Substitutions in a minibinder against a Paenibacillus AraC effector-binding domain-containing protein

A tryptophan, one helical turn from a phenylalanine, gives this site on the Paenibacillus AraC effector-binding domain-containing protein a broad aromatic surface. The starting 77-residue minibinder meets the target mainly through its second and fourth helices and the loop preceding the fourth. None of these binders was made or assayed, so all structures and binding effects are computed.

Target sequence: MNETMTHMPSTVLTGVSIRTSNLRESGPEAQIPLLWERYFAGGLQQQPGLKNPHVLYALYTDYESDVNGDYTLLLGHEVEPRLAGETSLNTAATATTPDAAYIKFTSKRGPVQRVVPELWQDIWAYFQNSDAERAYTGDFERYDLRGFDPADAVVDIFVAVKEKH

Starting binder, the initial running best: MKTREERFEELREEAKKAKNFEEVLDLIDKAFKVLLEEDFEESEEDFSELANYLSRKHGIPFNPSYAIYQYRYFRRR

Backbone model:
Amino acid sequence: MNETMTHMPSTVLTGVSIRTSNLRESGPEAQIPLLWERYFAGGLQQQPGLKNPHVLYALYTDYESDVNGDYTLLLGHEVEPRLAGETSLNTAATATTPDAAYIKFTSKRGPVQRVVPELWQDIWAYFQNSDAERAYTGDFERYDLRGFDPADAVVDIFVAVKEKH
Amino acid sequence: MKTREERFEELREEAKKAKNFEEVLDLIDKAFKVLLEEDFEESEEDFSELANYLSRKHGIPFNPSYAIYQYRYFRRR
């Protein structure tokens, strides 16, 4: 795991979304796999008006509380702000990443089913042992889809943190 | 040589013994290897059942079934 501090401006995303919790996702009615199915079935990467369509975001937002509450997950792509809410193949959800300070965590290279869960586990451990404090304003995974190989992937996760002055 | 069915049966038995997150990830990797080496479509259900079992047993919100859709999309093409 590698981590760096960075500031990121807001990015407007359009895509598909669900409301879930980690409790639901550890049970028999996990919804995140179905969201990925919807993302691919909807052809969302090929819709018009996208900025940088090779970049896929998985945005965790609208946290009810901390890691233990409900949250919204959106899978989607950056869109021109003036086009936000325009017609797509499906009635697309829209969300905006926070203009905030983040810690960027980069996964090891490997199978996505290993390196992404492993990275989240490492992130949770990081905040248990750090002075850094999560903001819970919006966190996202970022995938570069150019030549993406799920058997040999590297994924970035950006976790919003409270700024220190 | 072991059949696809025998390979998944062994993984299900190993899954009953898994004790921690690392062992869960190791089993998921083994199961994905079977999925990729054998008939992908026939193996999806066996894989999903294994993933659901491991996620429930260990309270892990990382149900790896999401990865099936990535493999289907990017590797089938």
């Amino acid at each position: 795991m590698n981590e760096t501090m960075t500031h990121m401006p807001s990015t407007v995303l359009t895509g598909v979304s669900i409301r879930t919790s980690n409790l639901r996702e550890s049970g028999p009615e996990a919804q995140i796999p179905l969201l990925w199915e919807r993302y691919f079935a909807g052809g969302l990467q090929q819709q018009p008006g996208l900025k940088n369509p090779h970049v896929l975001y998985a945005l965790y937002t609208d946290y009810e509380s901390d890691v233990n509450g409900d949250y919204t997950l959106l899978l989607g792509h950056e869109v021109e702000p003036r086009l936000a809410g325009e017609t797509s193949l499906n009635t697309a959800a829209t969300a905006t990443t926070p203009d905030a300070a983040y810690i960027k965590f980069t996964s090891k290279r490997g199978p996505v089913q290993r390196v992404v869960p492993e990275l989240w586990q490492d992130i949770w451990a990081y905040f248990q042992n750090s002075d850094a404090e999560r903001a819970y304003t919006g966190d996202f995974e970022r995938y570069d889809l150019r030549g993406f190989d799920p058997a040999d992937a590297v994924v970035d996760i950006f976790v919003a943190v409270k700024e220190k002055h | 040589m072991k059949t696809r069915e025998e390979r998944f049966e062994e993984l299900r038995e190993e899954a009953k013994k898994a004790k921690n997150f690392e062992e869960v990830l190791d089993l998921i990797d083994k199961a994905f290897k079977v999925l990729l080496e054998e008939d992908f479509e026939e193996s999806e259900e066996d894989f999903s059942e294994l993933a659901n079992y491991l996620s429930r047993k260990h309270g892990i919100p990382f149900n790896p079934s999401y990865a099936i859709y990535q493999y289907r999309y990017f590797r089938r093409r």

The first mutant, L25W/A67I, has a strongly negative predicted effect. Binder Leu25 originally lies against target Arg114 and Glu118, and binder Ala67 against target Gln113. The larger side chains may crowd this target helix, but the mutant cannot be placed reliably.

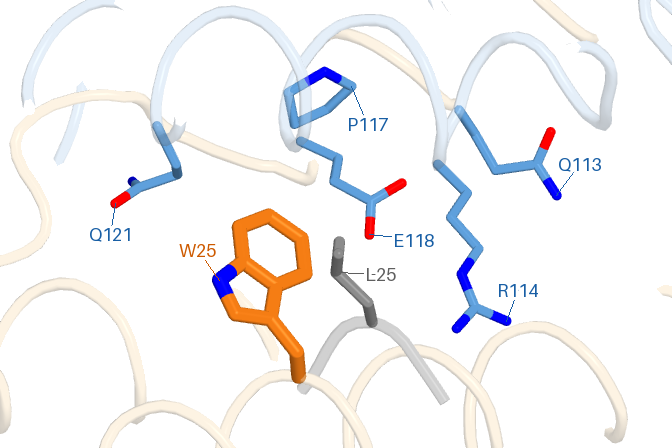
L25W near target Arg114 and Glu118, with the old side chain gray, the new one orange and target residues blue. In every panel, a dashed line is a polar contact in that particular model; some don't hold up in repeat predictions, and the text doesn't count them.

With A67Y/Y69A, predicted affinity increases. Binder Tyr67 reaches beyond target Gln113 to Val112 and Pro117, while binder Ala69 gives up target Pro33 but still meets Trp36, Glu37 and Phe40. The new ring plausibly buries more nonpolar surface, although neither substitution is isolated. Both enter the running best.

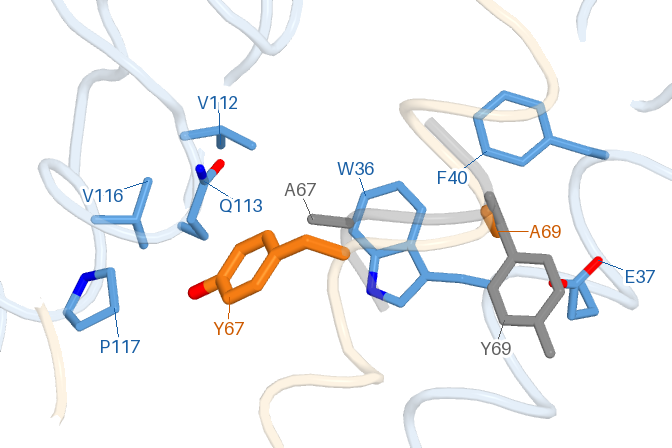
A67Y/Y69A with target Trp36, Phe40, Val112 and Pro117.

D29E/N52L/Y71R/Y73R sharply decreases predicted affinity. In the running best, binder Asp29 pairs with target Arg114, and binder Asn52, Tyr71 and Tyr73 rest on target Pro28, Pro150 and Phe40, respectively. No dependable complex emerges to show which change matters.

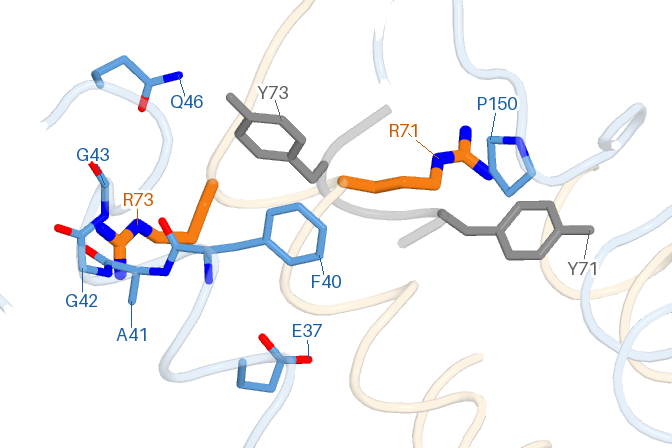
Y71R/Y73R overlaid on the earlier pose, near target Phe40 and Pro150.

The predicted effect of P61N alone is strongly negative. Binder Pro61 sits against target Asn22 and Trp124; asparagine hydrogen-bonds to the former but leaves the latter. A polar bond apparently cannot replace proline's fit against the indole or its restraint of the loop.

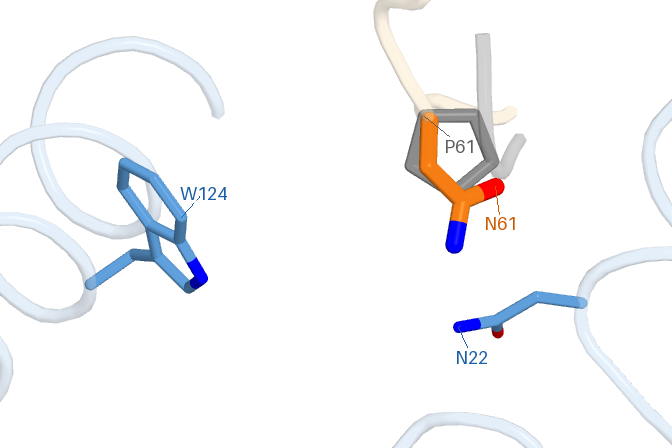
P61N with target Asn22 and Trp124.

For D29E/F74K, predicted affinity decreases greatly. Binder Glu29 keeps the salt bridge to target Arg114 but loses the hydrogen bond to Gln113. Binder Phe74 touches target Phe40, Leu145, Phe148 and Pro150, whereas lysine retains only Pro150. Either loss could contribute.

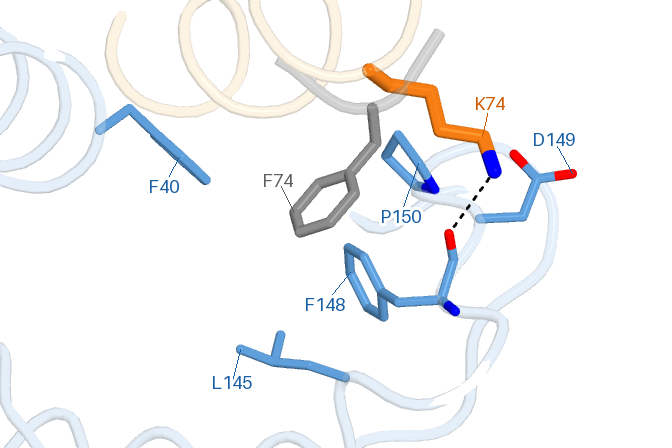
F74K with target Phe40, Leu145, Phe148 and Pro150.

R56I/G59I/Y67A/F74M has a large negative predicted effect. It removes the binder's rings at 67 and 74, along with the Arg56 side chain that bonds to the backbone of target Ser26. Binder Gly59 had only grazed that serine. The mutant's placement is too uncertain to describe new contacts.

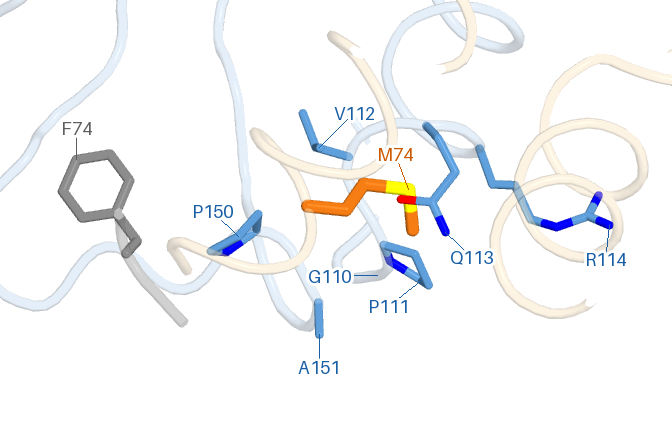
F74M overlaid on the earlier pose, near target Val112, Pro150 and Ala151.

Y71R/Y73R on its own also greatly decreases predicted affinity. Binder Tyr71 normally hydrogen-bonds to target Gln113 and the Pro150 backbone, while binder Tyr73 covers target Phe40. No reliable binding mode is found, suggesting that flexible, charged side chains are a poor replacement for at least one ring.

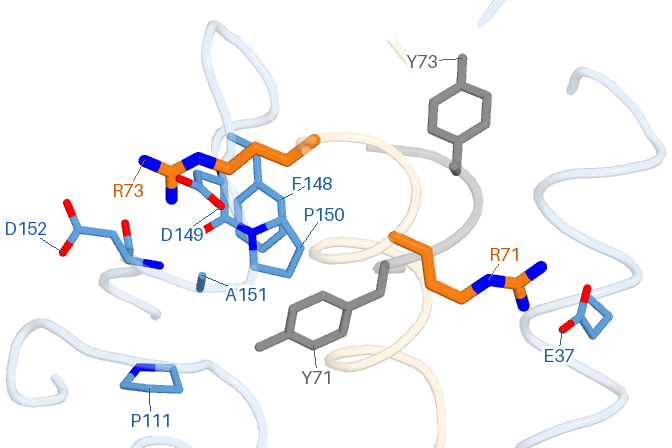
Y71R/Y73R overlaid on the earlier pose, near target Glu37, Asp149 and Pro150.

E22K/S55I/I60L/F74K leaves predicted affinity about the same. Binder position 22 loses both a salt bridge to target Arg114 and a like-charge approach to Glu118, and binder positions 55 and 60 lose hydrogen bonds to the target's Ser26 loop. Binder Lys74 gives up most of phenylalanine's nonpolar contacts but bonds to the backbone of target Phe148. Gains and losses may cancel, and the mutant is not kept.

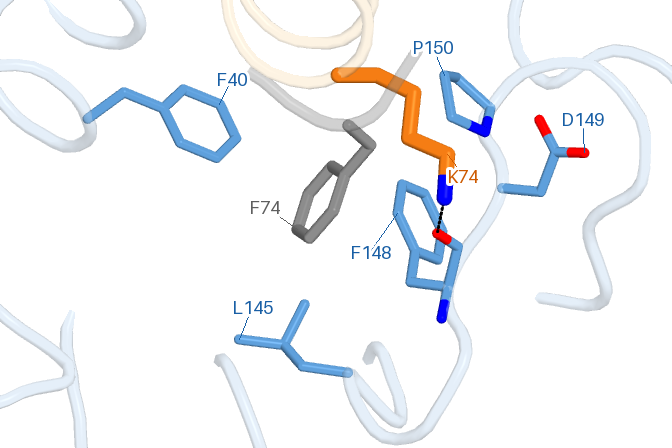
F74K with target Phe148, Asp149 and Pro150.

The single substitution Y66R has a positive predicted effect. Like the tyrosine, binder Arg66 contacts target Ile32 and Trp36 and hydrogen-bonds to target Tyr60. It adds contact with target Pro33, a hydrogen bond to Tyr143 and a salt bridge to Glu141. Arginine probably suits this spot because its aliphatic stem follows the nonpolar residues while its charged tip reaches the acid. The running best now includes Arg66.

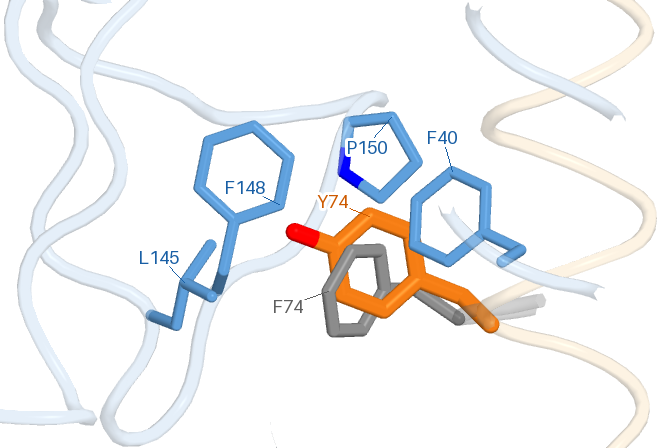
F74Y, from a separate mutant, overlaid on the earlier pose near target Phe40, Phe148 and Pro150.



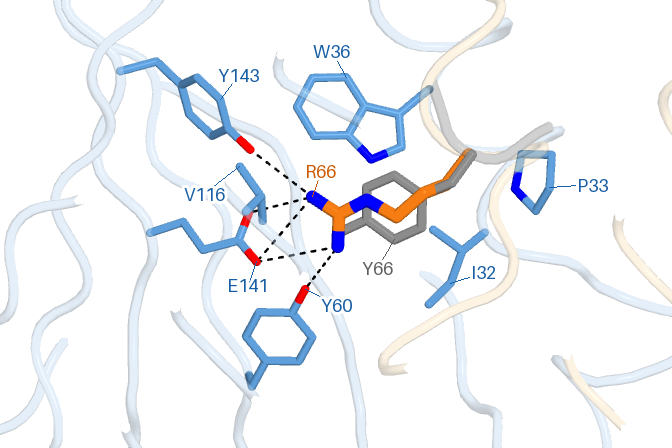
Y66R with target Trp36, Tyr60, Glu141 and Tyr143.

Just before Y66R, and compared with the A67Y/Y69A running best, comes D29L/I60H/P61H/F74Y, whose predicted effect is strongly negative. It removes the binder's Asp29 charge opposite target Arg114 and its Pro61 ring against target Trp124. Without a trustworthy complex the cause is unresolved, and none of these substitutions is kept.

Against the running best with Arg66, E22L/S65Y decreases predicted affinity. Binder Leu22 cannot keep glutamate's salt bridge to target Arg114, and binder Tyr65 merely meets target Pro33, as serine did. The lost charge pair is a possible cause.

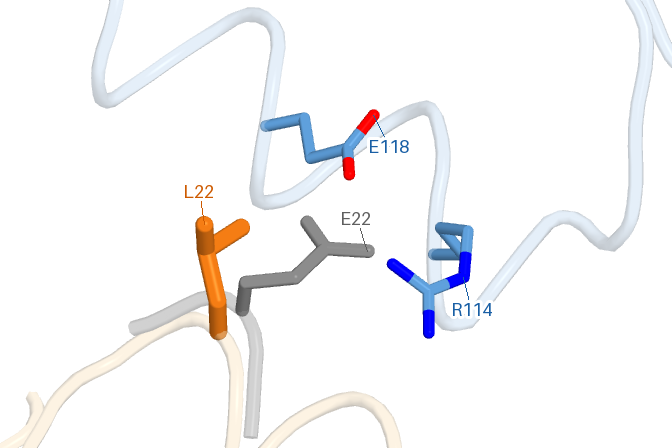
E22L with target Arg114 and Glu118.

A69R/Y71V/R72Y/Y73L produces a large decrease in predicted affinity. The salt bridge to target Glu37 moves from binder position 72 to 69, which leaves target Trp36 and Phe40, although binder Leu73 touches both. Binder Val71 still meets target Pro150 but lacks tyrosine's hydrogen bonds, which may explain part of the decrease.

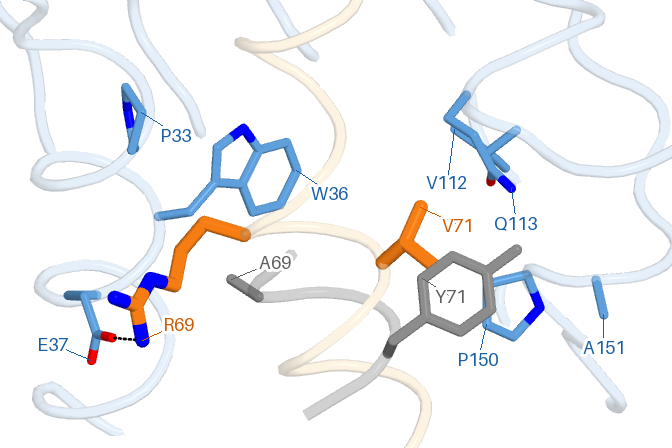
A69R/Y71V with target Glu37, Gln113 and Pro150.

For P61M/N63V/S65Y/Y67F, the predicted effect is strongly negative. Binder positions 65 and 67 keep their partners. Binder Met61 still touches target Trp124 but loses Pro117 and Trp120, and binder Val63 drops the hydrogen bond to the backbone of target Glu25. The loop substitutions are thus the likelier causes.

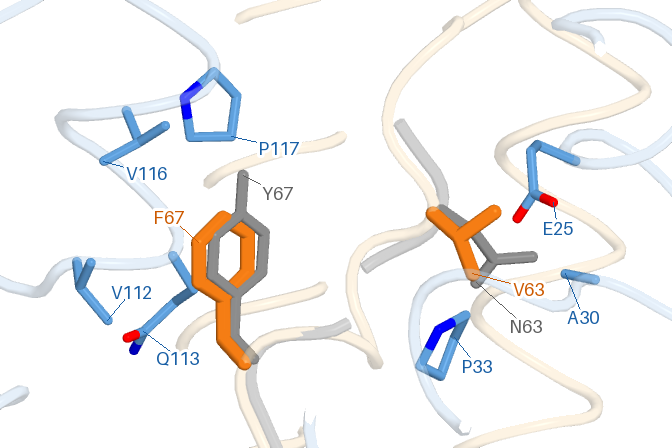
N63V/Y67F with target Glu25, Val112 and Pro117.

Predicted affinity increases with E45K/I60L/I68V/F74K. Binder Lys74 trades contact with target Phe40 for a hydrogen bond to the Phe148 backbone. The backbones of binder Leu60 and Ser55 gain bonds to target Ser26, while binder positions 45 and 68 have little or no target contact before or after. Since I60L and F74K also appear in the neutral mutant, their value may depend on context. All four substitutions are carried forward.

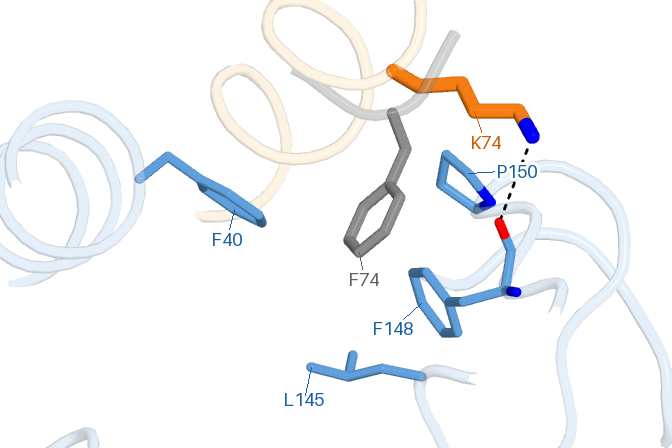
F74K with target Phe40, Phe148 and Pro150.

F32P sharply decreases predicted affinity. Binder position 32 still touches target Gln113, but binder Asp29 and Lys74 lose their hydrogen bonds to the target. Proline lacks a backbone amide hydrogen and probably distorts the second helix.

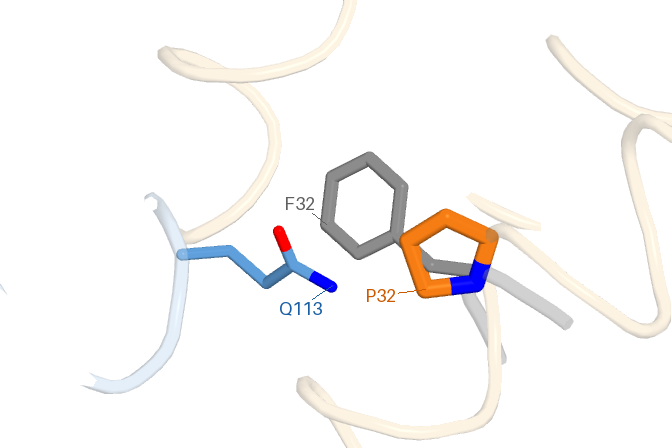
F32P with target Gln113.

The predicted effect of N52S/L60E/Y71F/R72Y is large and negative. Among other changes, the binder loses the Tyr71 hydroxyl and the Arg72 charge that pairs with target Glu37. These polar groups may matter, but the mutant has no well-defined position from which to judge.

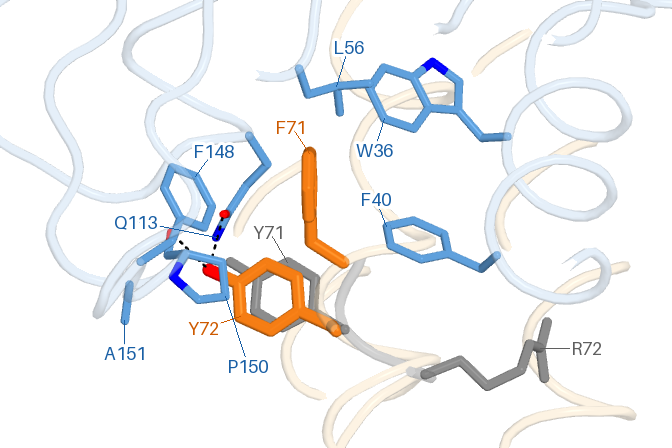
Y71F/R72Y with target Trp36, Gln113 and Pro150.

With R56M/N63V/Y71M/Y73I, predicted affinity decreases steeply. Nonpolar side chains replace the binder's hydrogen-bonding Asn63 and Tyr71, and its Tyr73 ring against target Phe40 and Ala41 is removed. The resulting complex is too uncertain to interpret.

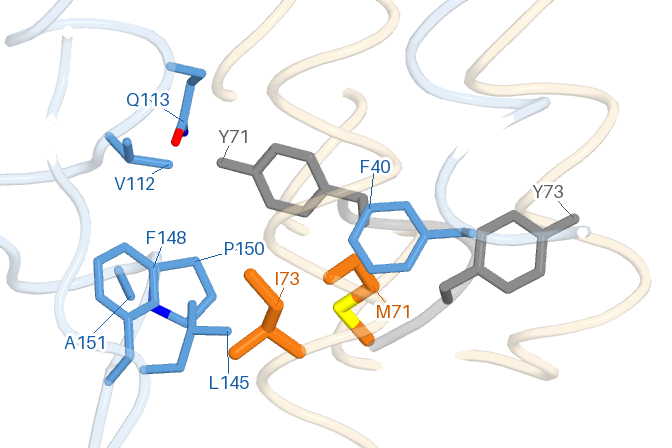
Y71M/Y73I with target Phe40, Gln113 and Pro150.

N63W/Y73I has a strongly negative predicted effect. Binder Asn63 bonds to the backbones of target Glu25 and Gly27, whereas tryptophan only brushes Glu25. Binder Ile73 keeps target Phe40 but loses Ala41. Binder Ser55 also loses its hydrogen bonds, suggesting that the indole displaces the loop, although the two substitutions are not separated.

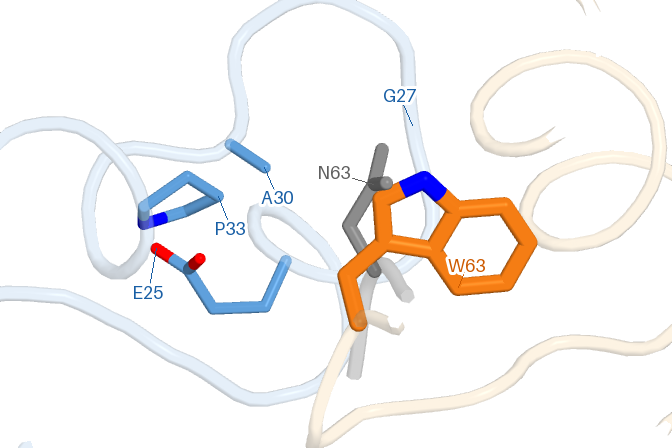
N63W with target Glu25, Gly27 and Ala30.

The overall best design carries E45K/I60L/Y66R/A67Y/I68V/Y69A/F74K. Its interface is confidently modelled, and its predicted affinity is far above that of the start.

Final binder: MKTREERFEELREEAKKAKNFEEVLDLIDKAFKVLLEEDFEESEKDFSELANYLSRKHGLPFNPSRYVAQYRYKRRR

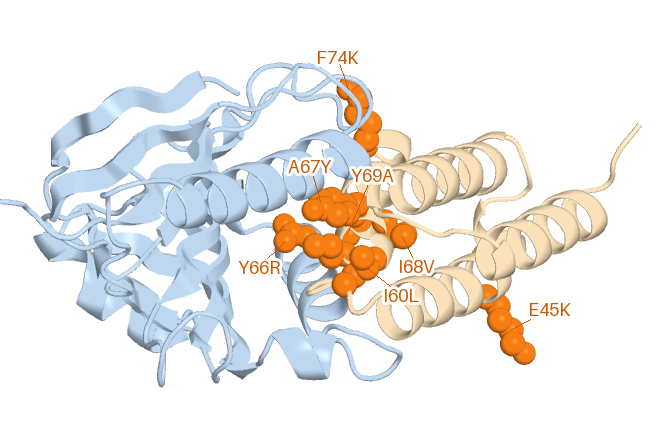
The final complex, with the target pale blue, the binder pale orange and side chains that differ from the start as orange spheres.

For this target, the predictions favor a fourth helix that combines packing with well-placed polar groups. Binder position 66 prefers arginine to tyrosine, reaching target Glu141 and Tyr60. Binder Tyr67, against target Val112 and Pro117, is favored together with a small Ala69. Binder Tyr71 spans target Gln113 and Pro150, and binder Tyr73 covers target Phe40; every mutant replacing either fares much worse, though always with other substitutions. Binder position 74 can accept lysine in designs where it bonds to the backbone of target Phe148.

Elsewhere, the predictions favor compact binder loop residues, with Pro61 against target Trp124 and binder Asn63 bonding to the target backbone, and retaining the acids at binder positions 22 and 29 around target Arg114. They disfavor proline at binder position 32, bulky replacements at 61 and 63, and combinations that strip the tyrosines from 71 and 73.